A binder for this bacterial heavy metal transport/detoxification protein faces a mixed surface: nonpolar side chains on helices and loops lie beside arginines and a lysine, whose charges are costly to shield from water. The binder here is a nanobody, numbered sequentially along its chain. All structures and binding outcomes are computed predictions, not measurements.

Target: MNQVTFNIEGMHCEACARTIRALLETEPGVKSVDVSFDPGTARILFDPNAANEARLKSRIEKPGYRVVDRAERP

Starting nanobody: QVQLVESGGGLVQAGDSLRLSCAASGRTSSIIWMGWFRQAPGKERERVASILVPLDIIDYADSVKGRFTISRDNAKRTLYLQMNTLKPEDTAVYYCAALDRDNDMYWGQGTQVTVSS

Backbone model:
Amino acid sequence: MNQVTFNIEGMHCEACARTIRALLETEPGVKSVDVSFDPGTARILFDPNAANEARLKSRIEKPGYRVVDRAERP
Amino acid sequence: QVQLVESGGGLVQAGDSLRLSCAASGRTSSIIWMGWFRQAPGKERERVASILVPLDIIDYADSVKGRFTISRDNAKRTLYLQMNTLKPEDTAVYYCAALDRDNDMYWGQGTQVTVSS
């Protein structure tokens, strides 16, 4: 199992978080999704044989949300 | 494949309402998300409103909250955007979009909305 955490710009409300969680949960191979807002993060546990980081990122970005690649917090 | 056709755009005055429609056809059973985007001249395309299918989880951009309402008619495979209290800054080409289970994105041709003061 692999894990990735995305920082997501502009995620300031519960509806945004629910939408992003649901989008990711429909991806085959996703085991769990933990989404929070303000600031927006999505932590995803997934099977690398069925999903990959680029595909998960695309599933967030194509609907118009923005993944920020570089912002990490300890 | 999925085809999307928008209608309902036009020229209106500030404060007016318009209702946009998006008729979906083709292999629509694989769609997991639908939404409206808009693009004004010289600006980046931006998400306006979206609905997750089939749970109907709705999300609005801050600039349209309280003024726009997204809905869909499952029987007609039609997505709607009711736009109330229109402002000149809402002037744009509005696009219907759909995302399928395989991350393929489908776009309509766009419909012009022009709001004069």

Each step mutates the parent sequence, meaning the best design so far.

## Step 1

Problem: What would you anticipate from serine 50 to alanine, leucine 52 to valine, isoleucine 57 to valine and leucine 99 to isoleucine?

Solution: Essentially no predicted change, so the parent stays. Both valines keep their helix contacts, with Val52 adding target Thr19 and Val57 adding target Ala22. Losses elsewhere, including binder Phe37 against target Gly64, may offset this.

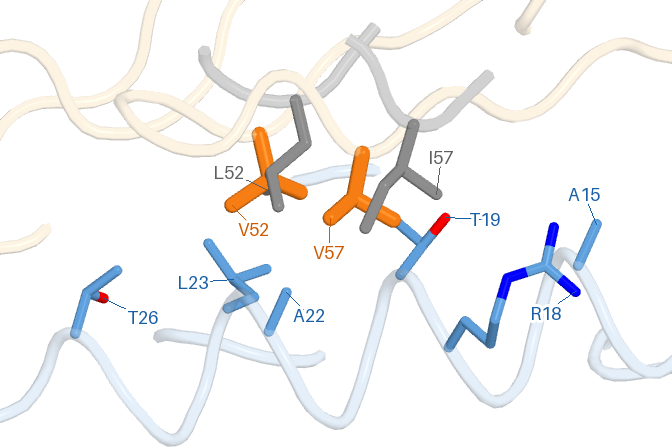
Leucine 52 and isoleucine 57 to valine near target Arg18, Thr19 and Ala22, with old side chains gray, new ones orange and target residues blue. The close-ups each come from a single predicted structure, whose polar contacts are dashed; a bond that most other predictions lack is treated as absent in the text.

## Step 2

Problem: What is the predicted effect of leucine 99 to tyrosine and asparagine 103 to aspartate?

Solution: Positive, and both CDR3 mutations carry forward. The larger Tyr99 keeps target Lys62 and Pro63, reaches Leu23 and hydrogen-bonds to Arg59. Asp103 brings negative charge to a basic helix, forming a salt bridge with target Lys62 and a hydrogen bond to Ser58.

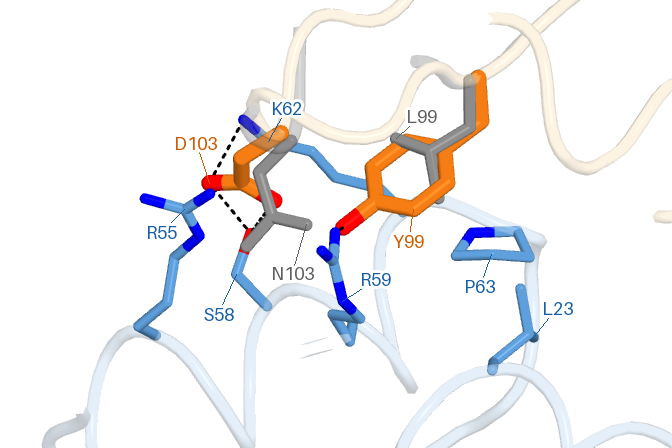
Leucine 99 to tyrosine and asparagine 103 to aspartate near target Leu23, Arg59 and Lys62.

## Step 3

Problem: Is combining isoleucine 32 to asparagine, leucine 52 to isoleucine, isoleucine 57 to proline and arginine 101 to leucine a downgrade?

Solution: Yes, a large predicted downgrade. In CDR1, Asn32 trades packing against target Leu23 and Thr26 for hydrogen bonds, while binder Tyr99 loses its bond to target Arg59. Ile52 and Pro57 reach target Thr19, and Leu101 meets target Thr26, apparently without compensating.

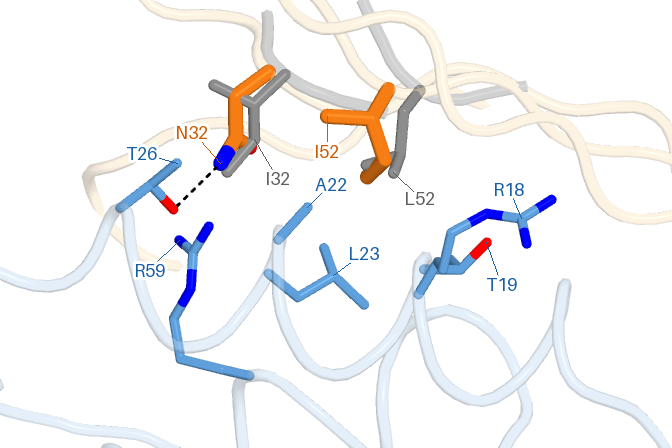
Leucine 52 to isoleucine and isoleucine 32 to asparagine near target Thr19, Leu23 and Thr26.

## Step 4

Problem: Should we expect improvement from isoleucine 57 to methionine, isoleucine 58 to threonine, aspartate 100 to tyrosine and arginine 101 to glycine?

Solution: No, expect a steep decline. In the parent, Ile57 rests against target Arg18, and the backbone of Arg101 bonds to target Arg55 and Arg59. Glycine might loosen CDR3, but the variant cannot be placed reliably enough to tell.

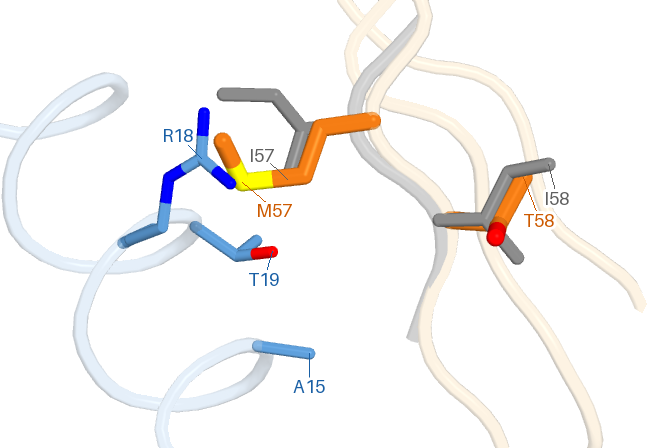
Isoleucine 57 to methionine and isoleucine 58 to threonine, overlaid on the parent's pose near target Ala15, Arg18 and Thr19.

## Step 5

Problem: How does isoleucine 58 to glutamate stack up against the parent sequence?

Solution: Roughly level in the prediction, so it is not kept. Either CDR2 residue only grazes target Ala15, which probably explains why the charge matters little.

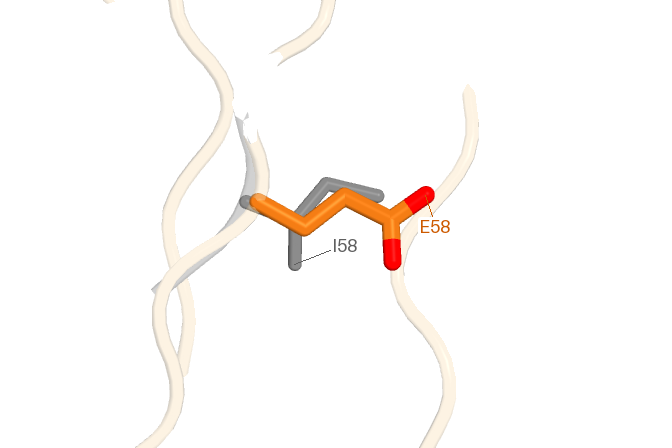
Isoleucine 58 to glutamate, with no target residue near enough to draw.

## Step 6

Problem: What would you anticipate from isoleucine 32 to histidine, aspartate 59 to leucine, arginine 101 to tryptophan and aspartate 102 to phenylalanine?

Solution: A large predicted decline. Leucine cannot reproduce the hydrogen bond from binder Asp59 to target Tyr65, but the modelled complex is too uncertain to identify a cause.

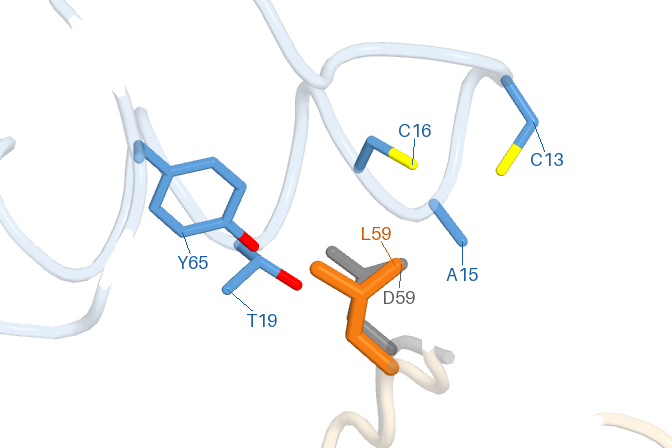
Aspartate 59 to leucine near target Ala15, Cys16 and Tyr65.

## Step 7

Problem: What is the predicted effect of aspartate 103 to glutamate?

Solution: Strongly negative. The longer side chain moves its salt bridge from target Lys62 to Arg55, loses Ser58 and approaches the like-charged Glu27. Binder Ile32 and Tyr99 also leave target Leu23. Length appears to matter even when charge is conserved.

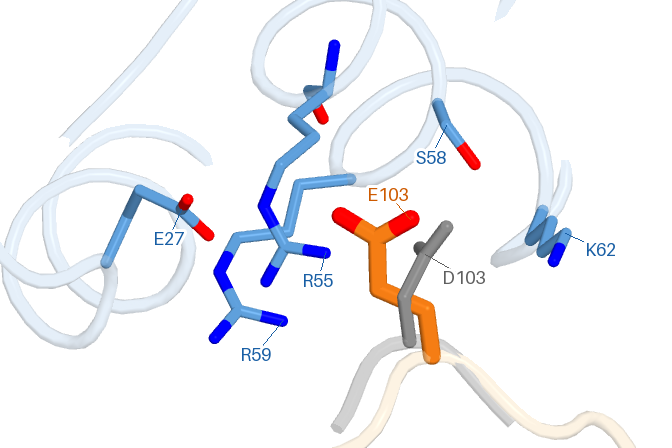
Aspartate 103 to glutamate near target Glu27, Arg55 and Lys62.

## Step 8

Problem: Should aspartate 103 to asparagine be considered a downgrade?

Solution: Yes, a predicted downgrade. The similarly sized amide keeps the hydrogen bond to target Ser58 but loses the Lys62 salt bridge, and binder Tyr99 and Arg101 lose hydrogen bonds too. This isolated reversal suggests that the charge contributes to the gain in step 2.

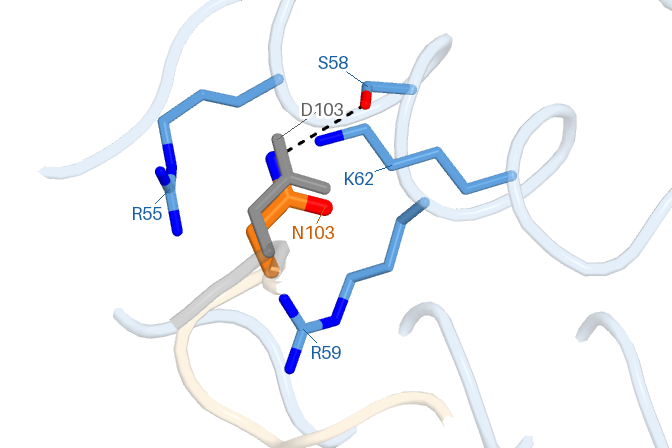
Aspartate 103 to asparagine near target Ser58 and Lys62.

## Step 9

Problem: Should the binder improve with serine 50 to valine, aspartate 59 to glutamine, aspartate 100 to tyrosine and arginine 101 to glutamate?

Solution: No, expect a large decline. Gln59 reaches target Thr19 but gives up Ala15 and Tyr65, while Glu101 keeps its backbone bonds without gaining a salt bridge. Binder Ile32 and Trp33 both lose target Leu23, so poorer nonpolar packing may be responsible.

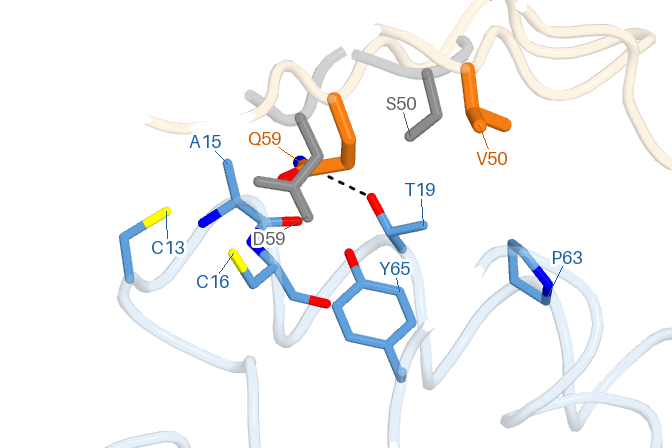
Aspartate 59 to glutamine and serine 50 to valine near target Cys16, Thr19 and Tyr65.

## Step 10

Problem: How does isoleucine 57 to aspartate with aspartate 103 to glutamine compare with the parent sequence?

Solution: Behind it in predicted binding. Asp57 largely loses contact with target Arg18, despite their opposite charges. Gln103 hydrogen-bonds to target Glu27 and Ser58 but cannot form the Lys62 salt bridge. Either loss could matter.

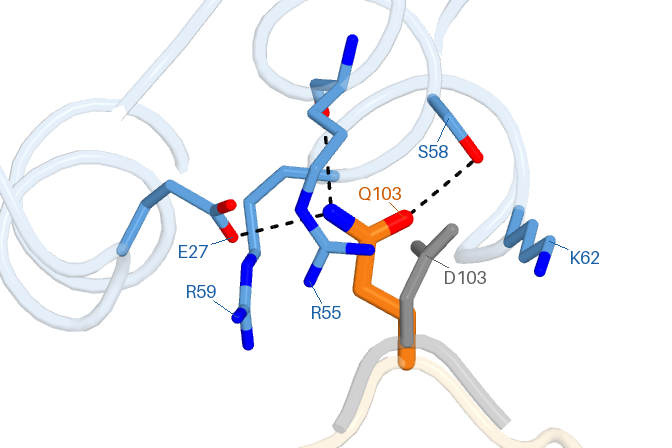
Aspartate 103 to glutamine near target Glu27, Ser58 and Lys62.

## Step 11

Problem: What would you anticipate from tyrosine 99 to arginine and aspartate 102 to asparagine?

Solution: A large predicted decline. No trustworthy structure emerges, so explanation is tentative. Binder Asp102 is peripheral, whereas replacing Tyr99 puts positive charge where a ring lies against target Arg59 and Lys62.

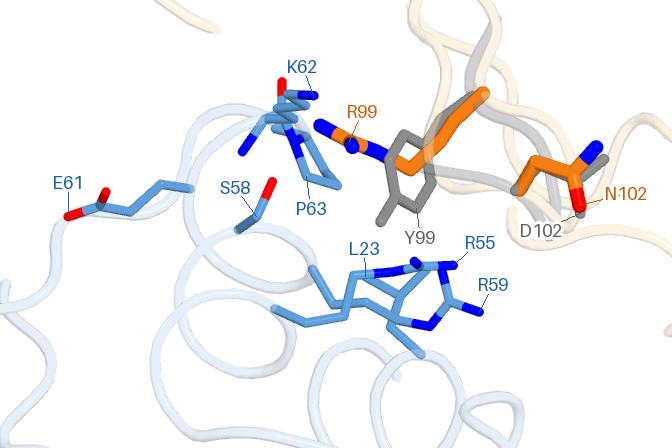
Tyrosine 99 to arginine and aspartate 102 to asparagine, overlaid on the parent's pose near target Arg55, Arg59 and Lys62.

## Step 12

Problem: What is the predicted effect of isoleucine 32 to leucine, tyrosine 99 to leucine, arginine 101 to lysine and aspartate 103 to asparagine?

Solution: Negative. Lys101 preserves the backbone bonds, but neither leucine reaches target Leu23, and Asn103 forfeits the salt bridge. Undoing step 2 plausibly explains much of the decline.

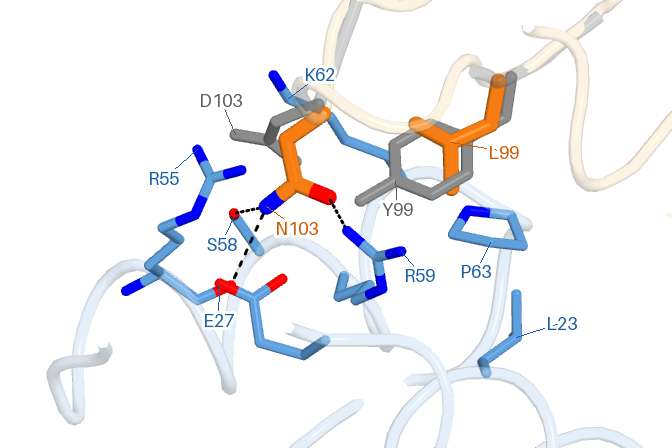
Aspartate 103 to asparagine and tyrosine 99 to leucine near target Leu23, Arg59 and Lys62.

## Step 13

Problem: Should leucine 52 to isoleucine be considered a downgrade?

Solution: No, it is a predicted upgrade and joins the parent sequence. Branching closer to the backbone, this CDR2 residue adds target Thr19 while retaining Ala22 and Leu23, suggesting a snugger fit. In step 3, the accompanying mutations presumably mask this benefit.

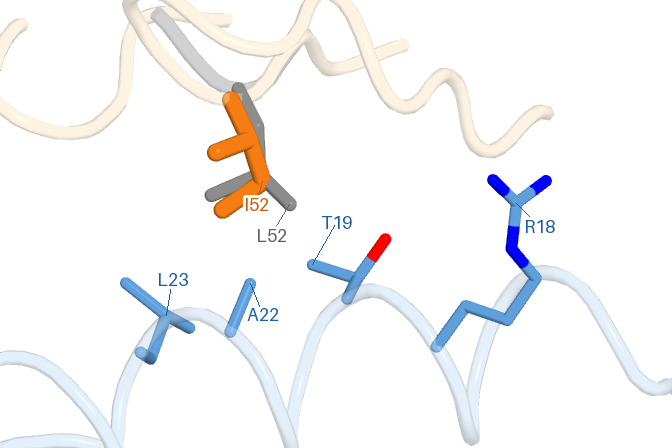
Leucine 52 to isoleucine near target Thr19, Ala22 and Leu23.

## Step 14

Problem: Should we expect improvement from isoleucine 32 to threonine, isoleucine 52 to methionine, tyrosine 99 to phenylalanine and aspartate 102 to asparagine?

Solution: No, expect a steep decline. Met52 keeps the same partners, but the smaller Thr32 loses target Leu23 and Thr26. Phe99 lacks the hydroxyl for bonding to target Arg59. Their separate costs are unknown.

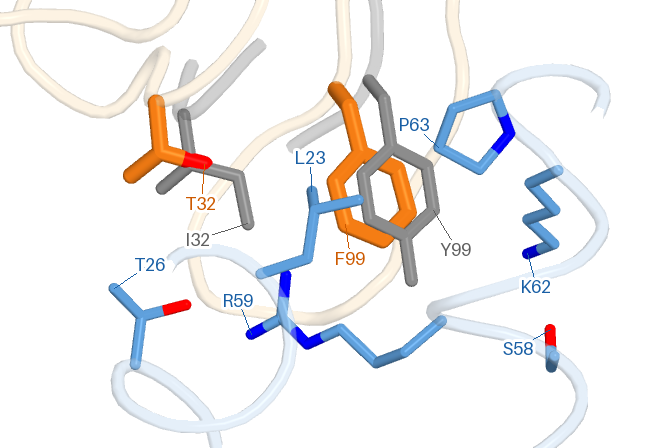
Tyrosine 99 to phenylalanine and isoleucine 32 to threonine near target Leu23, Thr26 and Arg59.

## Step 15

Problem: How does aspartate 59 to alanine stack up against the parent sequence?

Solution: Roughly level as predicted, so the parent stays. Alanine still fits against target Ala15 and Cys16 but loses the Tyr65 hydrogen bond. New bonds from framework Arg47 to the backbone of target Gly10 and Gly64 may compensate.

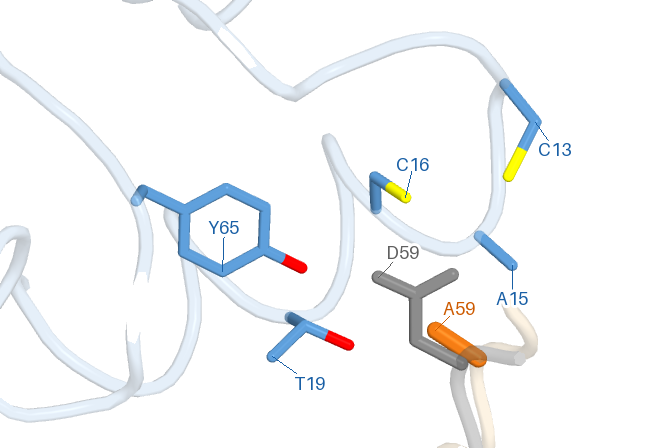
Aspartate 59 to alanine near target Ala15, Cys16 and Tyr65.

## Step 16

Problem: What would you anticipate from serine 50 to glycine, aspartate 59 to alanine, aspartate 100 to leucine and arginine 101 to glutamine?

Solution: A predicted improvement, and all four carry forward. Gln101 keeps its backbone bonds, adds a hydrogen bond to the backbone of target Thr26 and removes positive charge near a basic surface. Binder Asp103 gains a salt bridge with target Arg55. Gly50 and Leu100 make little contact, and Ala59 alone is neutral, but no single mutation can be credited.

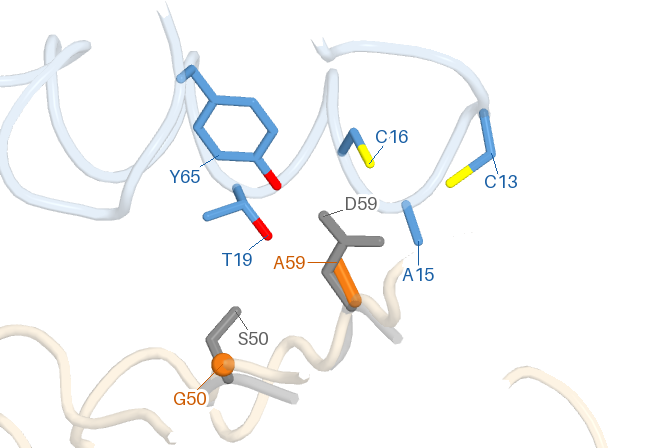
Aspartate 59 to alanine and serine 50 to glycine near target Ala15, Cys16 and Tyr65.

## Step 17

Problem: What is the predicted effect of tyrosine 99 to leucine and aspartate 103 to glutamate?

Solution: Negative. Leu99 loses target Leu23 and Arg59. Glu103 gives up the salt bridge to target Lys62 and the bond to Ser58, and again approaches Glu27, where repulsion is likely.

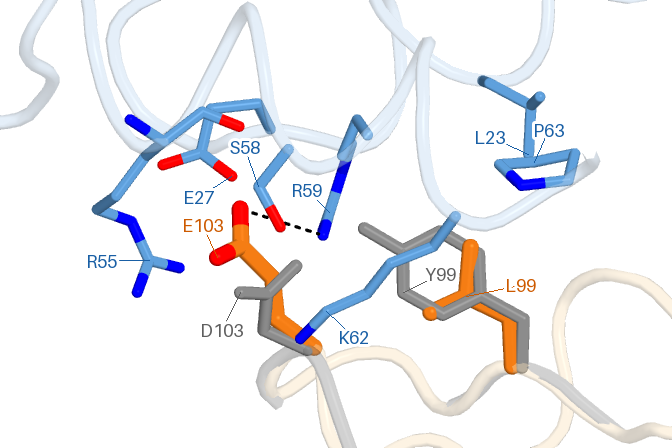
Aspartate 103 to glutamate and tyrosine 99 to leucine near target Leu23, Glu27 and Lys62.

## What the predictions favor

The best design comes from step 16, with a confidently modelled interface and far better predicted binding than the start.

Final nanobody: QVQLVESGGGLVQAGDSLRLSCAASGRTSSIIWMGWFRQAPGKERERVAGIIVPLDIIAYADSVKGRFTISRDNAKRTLYLQMNTLKPEDTAVYYCAAYLQDDDMYWGQGTQVTVSS

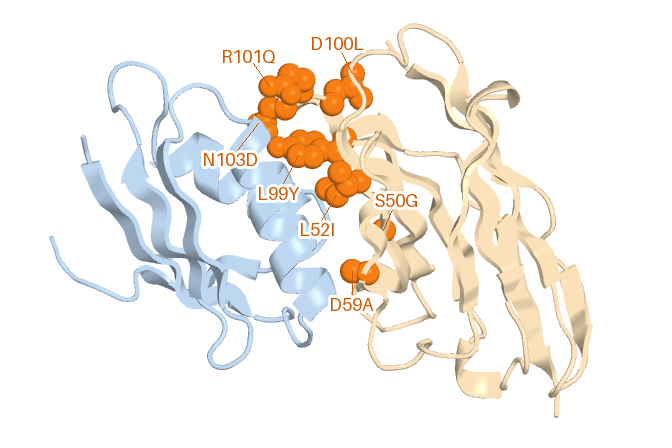
The final complex, with the target pale blue, the binder pale orange and side chains that differ from the start as orange spheres.

Against the target's basic helix, the predictions favor a short acid at binder position 103, pairing with target Arg55, Arg59 and Lys62. They favor tyrosine at binder position 99, whose ring reaches target Leu23 while its hydroxyl offers a hydrogen bond. Binder position 101 holds on mainly through its backbone, and neutral glutamine suits the best combination.

For nonpolar packing, they favor isoleucine at binder positions 32, 52 and 57, although only 52 is tested alone. The binder's unchanged Trp33, Phe37, Arg47 and Met105 complete the packing, and its position 59 accepts small alanine or aspartate.

The predictions argue against lengthening or neutralizing binder Asp103. Less directly, they also disfavor replacing binder Tyr99, enlarging binder position 59 or surrendering the packing around target Leu23.